Client: The target is a TfoX N-terminal domain-containing protein from the Parcubacteria group: MGVSRASFIKYLESKTAKWPRRHIRHLFGSAGFFYGPKLFAFVMEDSFGIKVPQANRRKLLKERGSLPAGRQVRQFFNAGRPFGRWLEVPLPKTNREAAALVPYFRSAYLLARRGAK

The starting antibody Fv, numbered sequentially along each chain, is: VH: EVQLQESGPSLVKPSQTLSLTCSVTGDSITDFRWSWIRKFPGNKLEYMGYIIDGDRTGYHPSLKSRISITRDTSKNQYYLQLNSVTTEDTATYYCARGRLYYWGQGTSVTVSS VL: DIVLTQSPATLSVTPGDSVSLSCRASQSVVDHLHWYQQKSHESPRLLIKYAKELQSGIPSRFSGSGSGTDFTLSINSVETEDFGMYFCQQGLMYPPTFGGGTKLEIK

In silico complex, binder last:
Amino acid sequence: MGVSRASFIKYLESKTAKWPRRHIRHLFGSAGFFYGPKLFAFVMEDSFGIKVPQANRRKLLKERGSLPAGRQVRQFFNAGRPFGRWLEVPLPKTNREAAALVPYFRSAYLLARRGAK
Amino acid sequence: EVQLQESGPSLVKPSQTLSLTCSVTGDSITDFRWSWIRKFPGNKLEYMGYIIDGDRTGYHPSLKSRISITRDTSKNQYYLQLNSVTTEDTATYYCARGRLYYWGQGTSVTVSS
Amino acid sequence: DIVLTQSPATLSVTPGDSVSLSCRASQSVVDHLHWYQQKSHESPRLLIKYAKELQSGIPSRFSGSGSGTDFTLSINSVETEDFGMYFCQQGLMYPPTFGGGTKLEIK
């Protein structure tokens, strides 16, 4: 009925399967999504981290800023420091929510591709 | 749902090595971060360290000379070794997953002669 | 390490009272402050994550507030099953650290 962490990972795996040089590895206890050597997203216990262009970052923060607690997008912190363009996003609860996130995964992928030359 | 169960001796003599096992069901230990935490008499909690995939570990600085966390993925278990224990290591020891949302029931360990 | 100071150490109340438990951090943890309940002989149970997010399955009489260095767990109309220990925990910086706890006990 709902979306689990495992089902979300499988969904993303399927939706991104034909993206050139995309591969998925375990990374630090998480499922990491890569373009070549470049990490662009990773799925954790109850959220995922994603690195998107600033425009997408602002859009996500604006669209999710009025949502109830538990569904809000937040700045990703690594070792106590805000980590640039990385955001932490709650896992989707429904297939519709999961589908709405795919464009952000594509933007993160394209950003990683640009950085990898 | 993930379940964690601690096991090991309830009594250890000073200067010996404390060895504990965390048995995990419901998830593979090749996923997530797996932690050890202890609660002292008086209810003080201390994060001890973790293990993740690739057998990478991180330890609390105060324990790094005495602690070892390992795992056996074929048994879906991970382990705590704490060397050269003293009575100050008397505590209830917990295993926990990820961001510490899931904990085992804990196992009480007394260090005494 | 980030030190978390909980107060009071003990709260003695009658069922039906409303209470607030304090947790103060030695430096800002932004909103990375989590609350746990632990009853005798049980594992800690997550109540609130990220200062304000009620965990699934936790009664709505529990709520959290605060950011930065000052945080509060509130229980509206305490029930008998609520007595026990309450801990805060920060997850912003390694290592994660915990408060000393507040014991909620029957008056």

Consultant: Every structure and outcome here is a computed prediction, and none has been confirmed by experiment.

Client: What happens with heavy Tyr102His and light Met93Gly?

Consultant: The pair is predicted to boost binding and becomes the incumbent. Both positions are peripheral before and after: heavy 102 grazes target Glu45, and light 93 grazes target Ala79 and Gly80. Heavy Ile52 gains packing on target Gly29, while light Glu53 loses its contact with target Ala69 and its salt bridge to target Arg74. These shifts don't readily explain the gain.

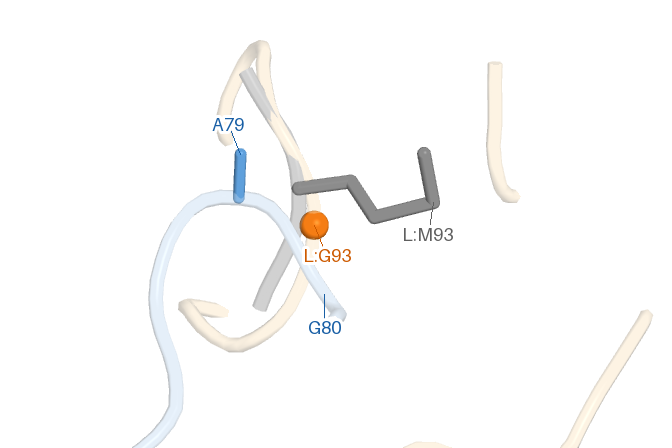
Light Met93Gly beside target Ala79 and Gly80, with the old side chain gray, the new one orange and target residues blue. In every panel, a dashed line is a polar contact in that particular model; the discussion ignores those that don't recur across predictions.

Client: And heavy Phe32Asp, in CDR-H1?

Consultant: It is predicted to be severely damaging. Phe32 packs against target Arg5 and Glu45, and its backbone hydrogen-bonds to that of target Gly29. With aspartate, no reliable complex emerges, probably because a greasy surface gives way to a negative charge beside Glu45.

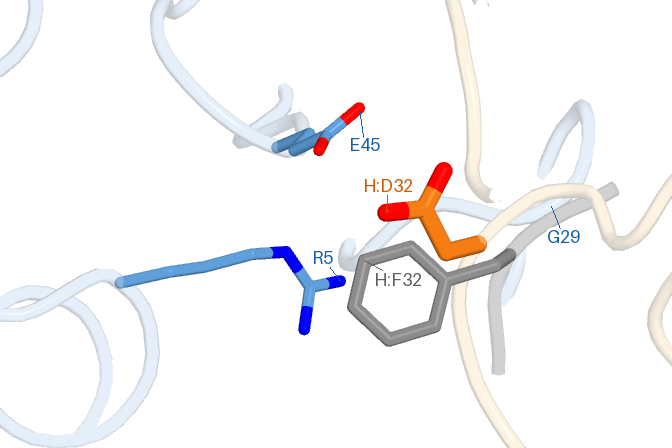
Heavy Phe32Asp with target Arg5, Gly29 and Glu45.

Client: How about heavy Ile52Thr with heavy Asp55Gly, in CDR-H2?

Consultant: That is a poorer predicted binder. Ile52 rests on target Phe28 and Gly29, whereas threonine makes no lasting contact, nor does either residue at 55. Heavy Asp53 picks up packing on Gly29, but heavy Tyr101 loses its hydrogen bond to target Asp46. A polar hydroxyl may suit the Phe28 ring poorly.

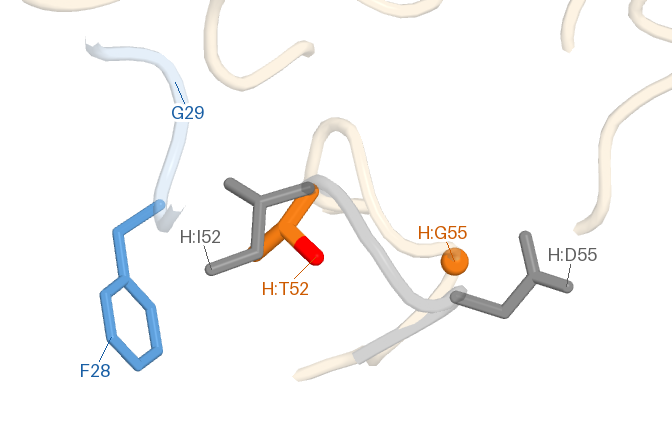
Heavy Ile52Thr and Asp55Gly with target Phe28 and Gly29.

Client: Suppose heavy Ile52Pro comes with light Tyr50His?

Consultant: This step is predicted to diminish binding sharply. Besides Ile52, it removes a tyrosine that lies against target Arg74 and hydrogen-bonds to target Glu88. The binder's placement becomes uncertain. Proline could distort CDR-H2, or histidine could fall short of Glu88.

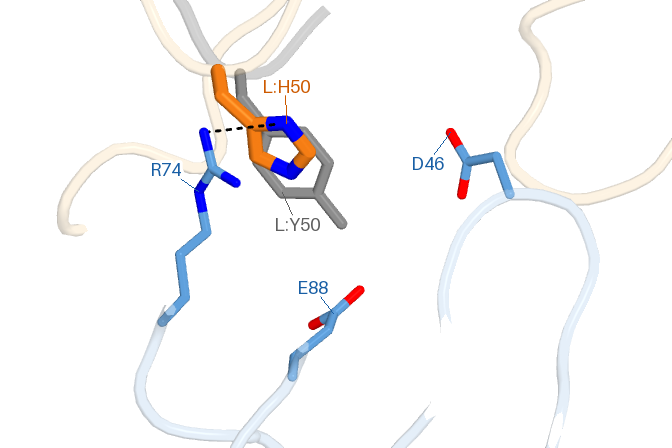
Light Tyr50His with target Asp46, Arg74 and Glu88.

Client: What of heavy Arg33Thr and light Asp31Thr?

Consultant: Together they are predicted to be highly deleterious. Arg33 only brushes target Gly29, but light Asp31, in CDR-L1, packs and forms a salt bridge with target Arg74. Neutral threonine cannot keep that charge pairing, though either change may be why the model finds no dependable fit.

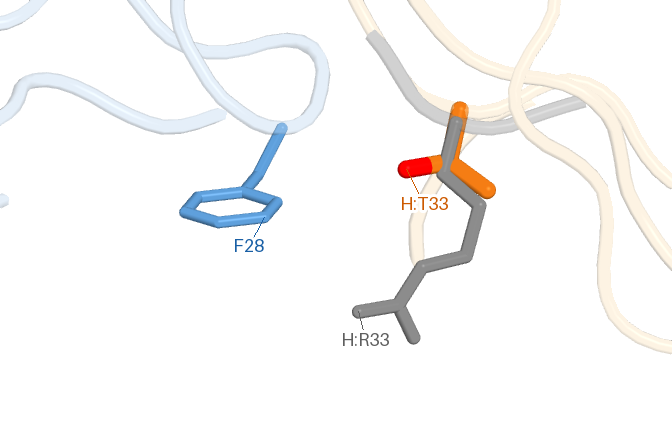
Heavy Arg33Thr near target Phe28.

Client: And heavy Phe32Ser with heavy Arg56Glu?

Consultant: A much poorer predicted binder results, with no trustworthy arrangement on the target. Arg56 only skims target Phe28, while serine offers little to replace the ring against target Arg5 and Glu45. Position 32 seems to need nonpolar bulk, although the charge reversal at 56 may contribute.

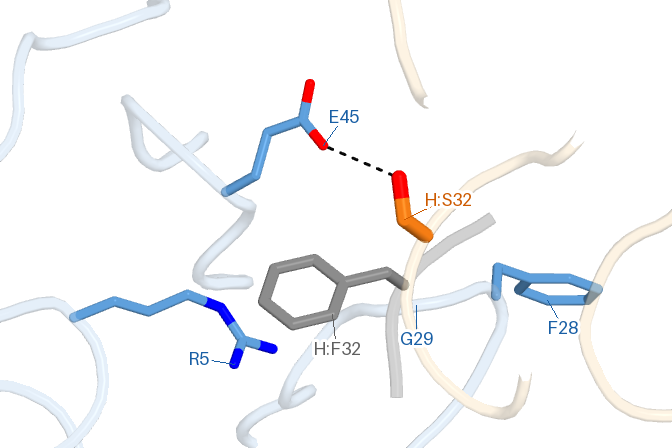
Heavy Phe32Ser with target Arg5, Phe28, Gly29 and Glu45.

Client: What do heavy Arg99His and light Asp31Ile do?

Consultant: They are predicted to diminish binding greatly. Arg99, in CDR-H3, forms salt bridges with target Asp46 and Glu88, packs on target Met44 and has a backbone hydrogen bond with target Glu45. Histidine is shorter and mostly uncharged, and isoleucine cannot pair with target Arg74. Weakened attraction at both sites may be why no clear binding mode remains.

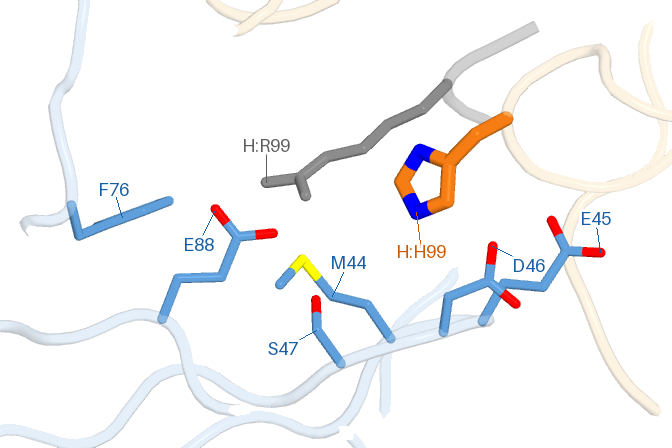
Heavy Arg99His among target Met44, Glu45, Asp46 and Glu88.

Client: How do heavy Arg33Tyr and light Leu92Ile fare?

Consultant: The combination is predicted to be very damaging. Tyrosine loses arginine's faint touch on target Gly29. In CDR-L3, isoleucine keeps leucine's packing on target Phe77 and its backbone hydrogen bond with target Gly80, but stops packing on Gly80. Heavy Asp53 gains a hydrogen bond to target His26. Such small differences leave the large drop unexplained.

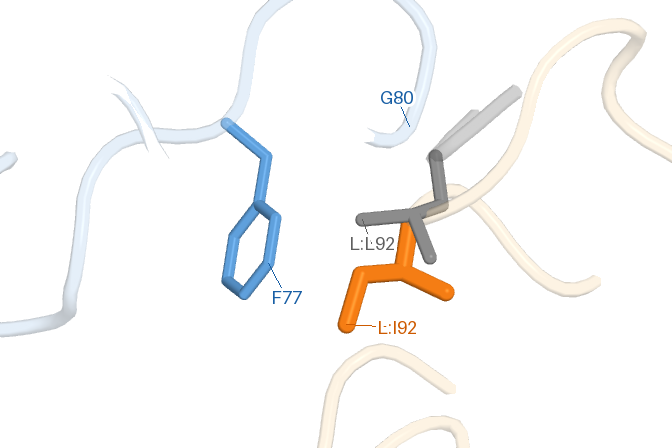
Light Leu92Ile with target Phe77 and Gly80.

Client: What about heavy Arg33Phe alone?

Consultant: It is predicted to be strongly deleterious, and the complex is no longer well defined. The slight contact with target Gly29 cannot account for that. Since the threonine and tyrosine variants also fare badly, arginine may support the loops' shape or supply useful charge.

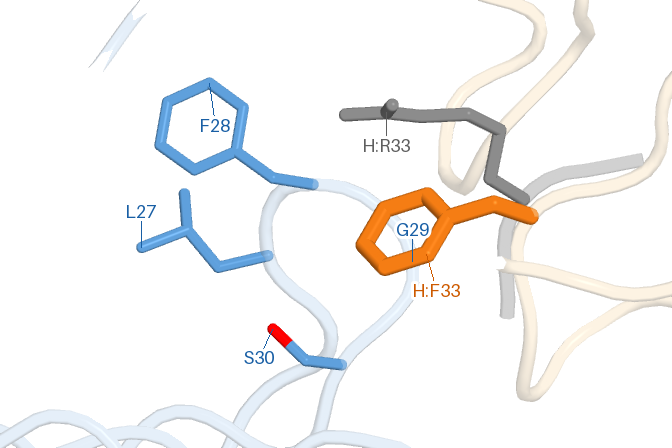
Heavy Arg33Phe laid onto the earlier design's pose, near target Leu27, Phe28, Gly29 and Ser30.

Client: And heavy Ile52Val with heavy Arg99Lys?

Consultant: This step is predicted to be advantageous, and both changes enter the incumbent. Valine still packs on target Phe28, though not on Gly29 in this model. Lysine keeps the salt bridges to target Asp46 and Glu88 and the backbone bond with Glu45, trading contact with target Met44 for a hydrogen bond to target Ser47. Each preserves its site's chemistry in a smaller side chain, but neither can be credited separately.

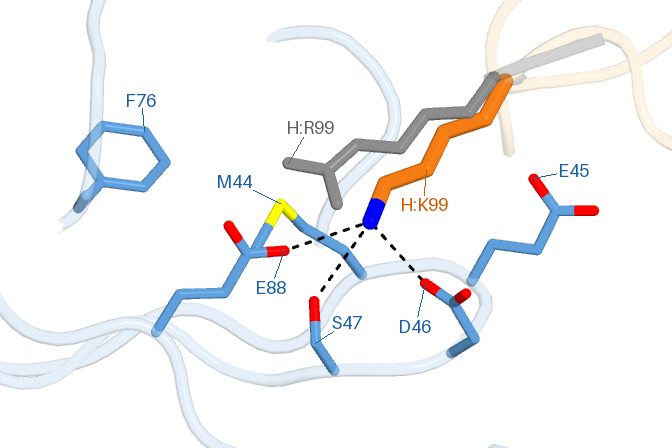
Heavy Arg99Lys among target Met44, Glu45, Asp46, Ser47 and Glu88.

Client: What follows from light Asp31Pro and light Glu53Leu?

Consultant: The design is a far poorer predicted binder, without a convincing docked structure. Asp31 pairs with target Arg74, and Glu53, in CDR-L2, sits against target Gly70. Removing both acids probably makes this surface less welcoming to Arg74, and proline may also strain CDR-L1.

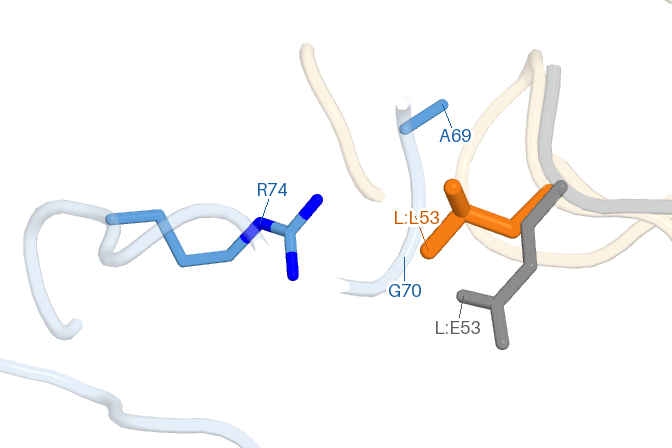
Light Glu53Leu laid onto the earlier design's pose, with target Ala69, Gly70 and Arg74.

Client: How does heavy Tyr101Leu do?

Consultant: That single change is predicted to diminish binding drastically. Tyr101, in CDR-H3, packs along target Glu45 and Asp46 and hydrogen-bonds to Asp46. Leucine gives no reliable complex, suggesting that this acidic patch favors a broad ring with a hydrogen-bond donor.

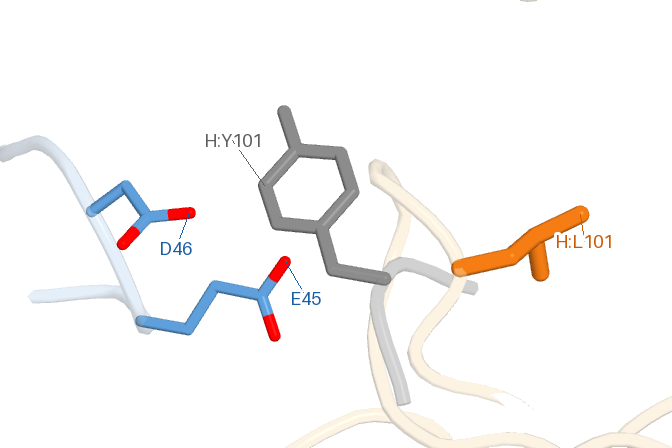
Heavy Tyr101Leu with target Glu45 and Asp46.

Client: Suppose heavy Gly98Pro joins light Asp31Glu?

Consultant: They are predicted to be badly damaging, leaving the binder's position unresolved. Gly98 hardly meets target Glu45, but it lies between heavy Arg97 and Lys99, whose salt bridges a rigid proline might disturb. Glutamate keeps the charge facing target Arg74, yet its extra length could misplace it.

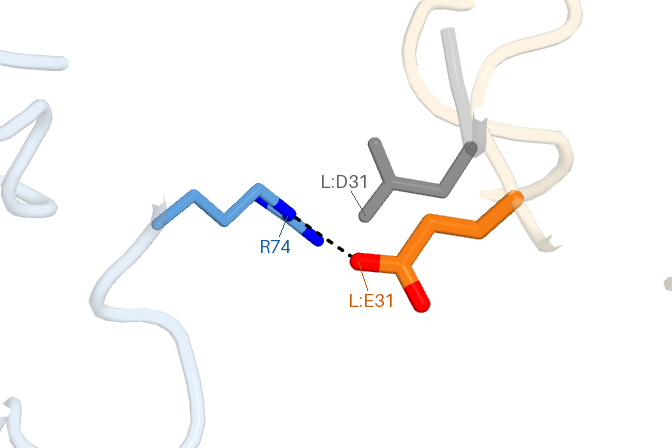
Light Asp31Glu beside target Arg74.

Client: And heavy Asp31Gly with heavy Arg97Asn?

Consultant: The predicted effect is heavily deleterious. Heavy Asp31 forms a salt bridge with target Arg5, and Arg97 forms another with target Glu45. Both replacements are neutral and shorter, which plausibly explains why the model cannot settle on a complex.

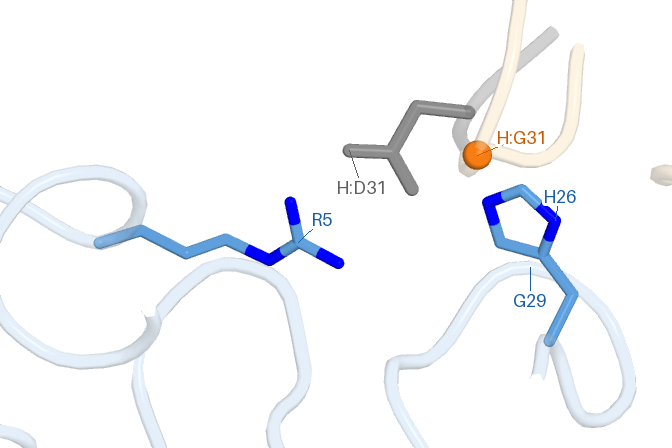
Heavy Asp31Gly laid onto the earlier design's pose, with target Arg5, His26 and Gly29.

Client: What about heavy Phe32Leu?

Consultant: It is predicted to be beneficial and joins the incumbent. Leucine keeps the backbone hydrogen bond with target Gly29 and the packing on target Glu45, while giving up contact with target Arg5. Set beside aspartate and serine, this suggests that the site needs a sizeable nonpolar group rather than a ring. The contacts don't show why leucine surpasses phenylalanine.

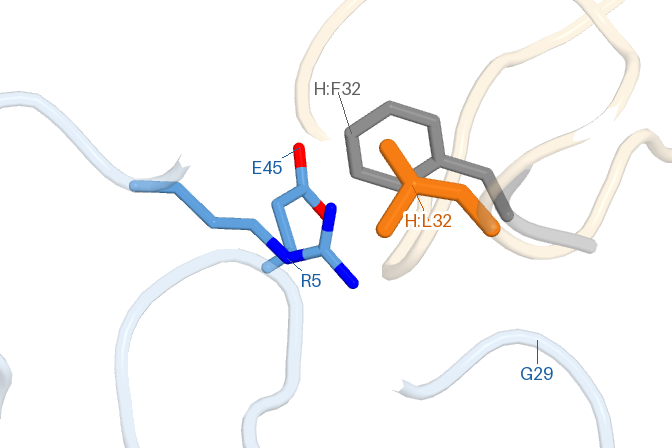
Heavy Phe32Leu with target Arg5, Gly29 and Glu45.

Client: How do heavy Tyr101Lys and light Tyr50Asn turn out?

Consultant: They make a much poorer predicted binder, with no credible placement. One tyrosine packs on target Glu45 and Asp46, the other on target Arg74, and they hydrogen-bond to Asp46 and Glu88 respectively. Lysine's charge might seem to suit the acids, but neither replacement offers a flat ring, and either loss could be responsible.

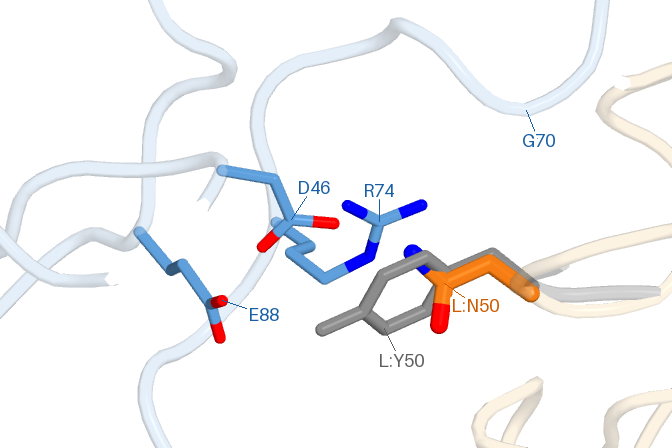
Light Tyr50Asn laid onto the earlier design's pose, with target Asp46, Gly70, Arg74 and Glu88.

Client: And heavy Arg97Lys with light Tyr50Arg?

Consultant: This step is predicted to diminish binding, so the incumbent stays. Lys97 loses the salt bridge and only grazes target Glu45. Arg50 forms a salt bridge with target Glu88 and still packs on target Arg74, but brings like charges together. Light Asp31 gains packing on Arg74, while heavy Lys99 loses its Ser47 hydrogen bond and Asp46 packing, and heavy Tyr101 its Glu45 packing. Repulsion and a looser CDR-H3 probably outweigh the gains.

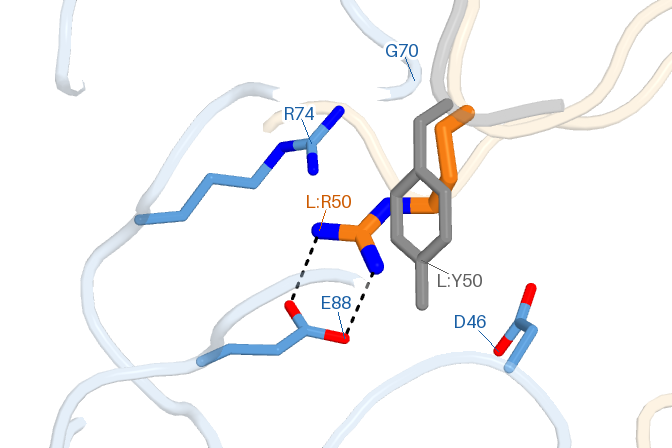
Light Tyr50Arg with target Asp46, Gly70, Arg74 and Glu88.

Client: Which design is best overall?

Consultant: The incumbent, carrying heavy Phe32Leu, Ile52Val, Arg99Lys and Tyr102His with light Met93Gly. It is a far better predicted binder than the start, and its interface is modelled with confidence.

Its sequence is: VH: EVQLQESGPSLVKPSQTLSLTCSVTGDSITDLRWSWIRKFPGNKLEYMGYIVDGDRTGYHPSLKSRISITRDTSKNQYYLQLNSVTTEDTATYYCARGKLYHWGQGTSVTVSS VL: DIVLTQSPATLSVTPGDSVSLSCRASQSVVDHLHWYQQKSHESPRLLIKYAKELQSGIPSRFSGSGSGTDFTLSINSVETEDFGMYFCQQGLGYPPTFGGGTKLEIK

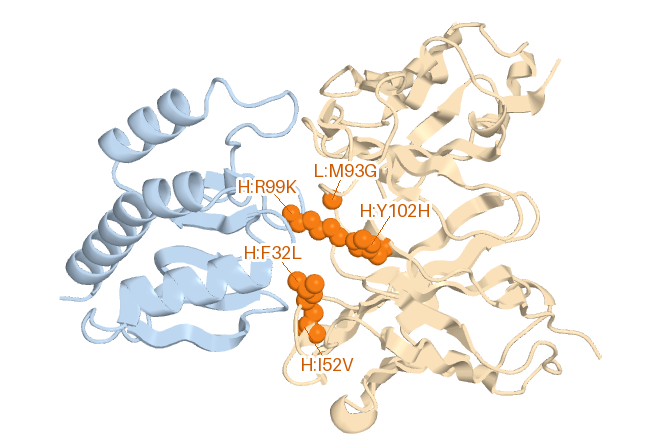
The whole final complex, with the target pale blue, the binder pale orange and side chains that differ from the start as orange spheres.

Client: So what does this target want from a binder?

Consultant: The predictions favor matched charges. Target Glu45, Asp46 and Glu88 are met by heavy Arg97, heavy Lys99 and light Lys49, while target Arg5 and Arg74 pair with heavy Asp31 and light Asp31 respectively. Tyrosines at heavy 101 and light 50 add packing and hydrogen bonds to the acids.

They also favor medium-sized nonpolar side chains: heavy Leu32 against target Glu45, heavy Val52 against target Phe28, and light Val30 and Leu92 against target Phe77. Heavy Asp53 complements these by hydrogen-bonding to the target backbone at Phe28 and Gly29.

They disfavor small polar residues at heavy 32 and 52, prolines at the loop positions tried, positive charge beside target Arg74, and the loss of either tyrosine or the salt bridges. Heavy Arg33 is worth keeping despite its slight contact. The evidence is firmest at heavy 32, 33 and 101, where changes appear alone, and elsewhere rests on paired changes or modelled contacts.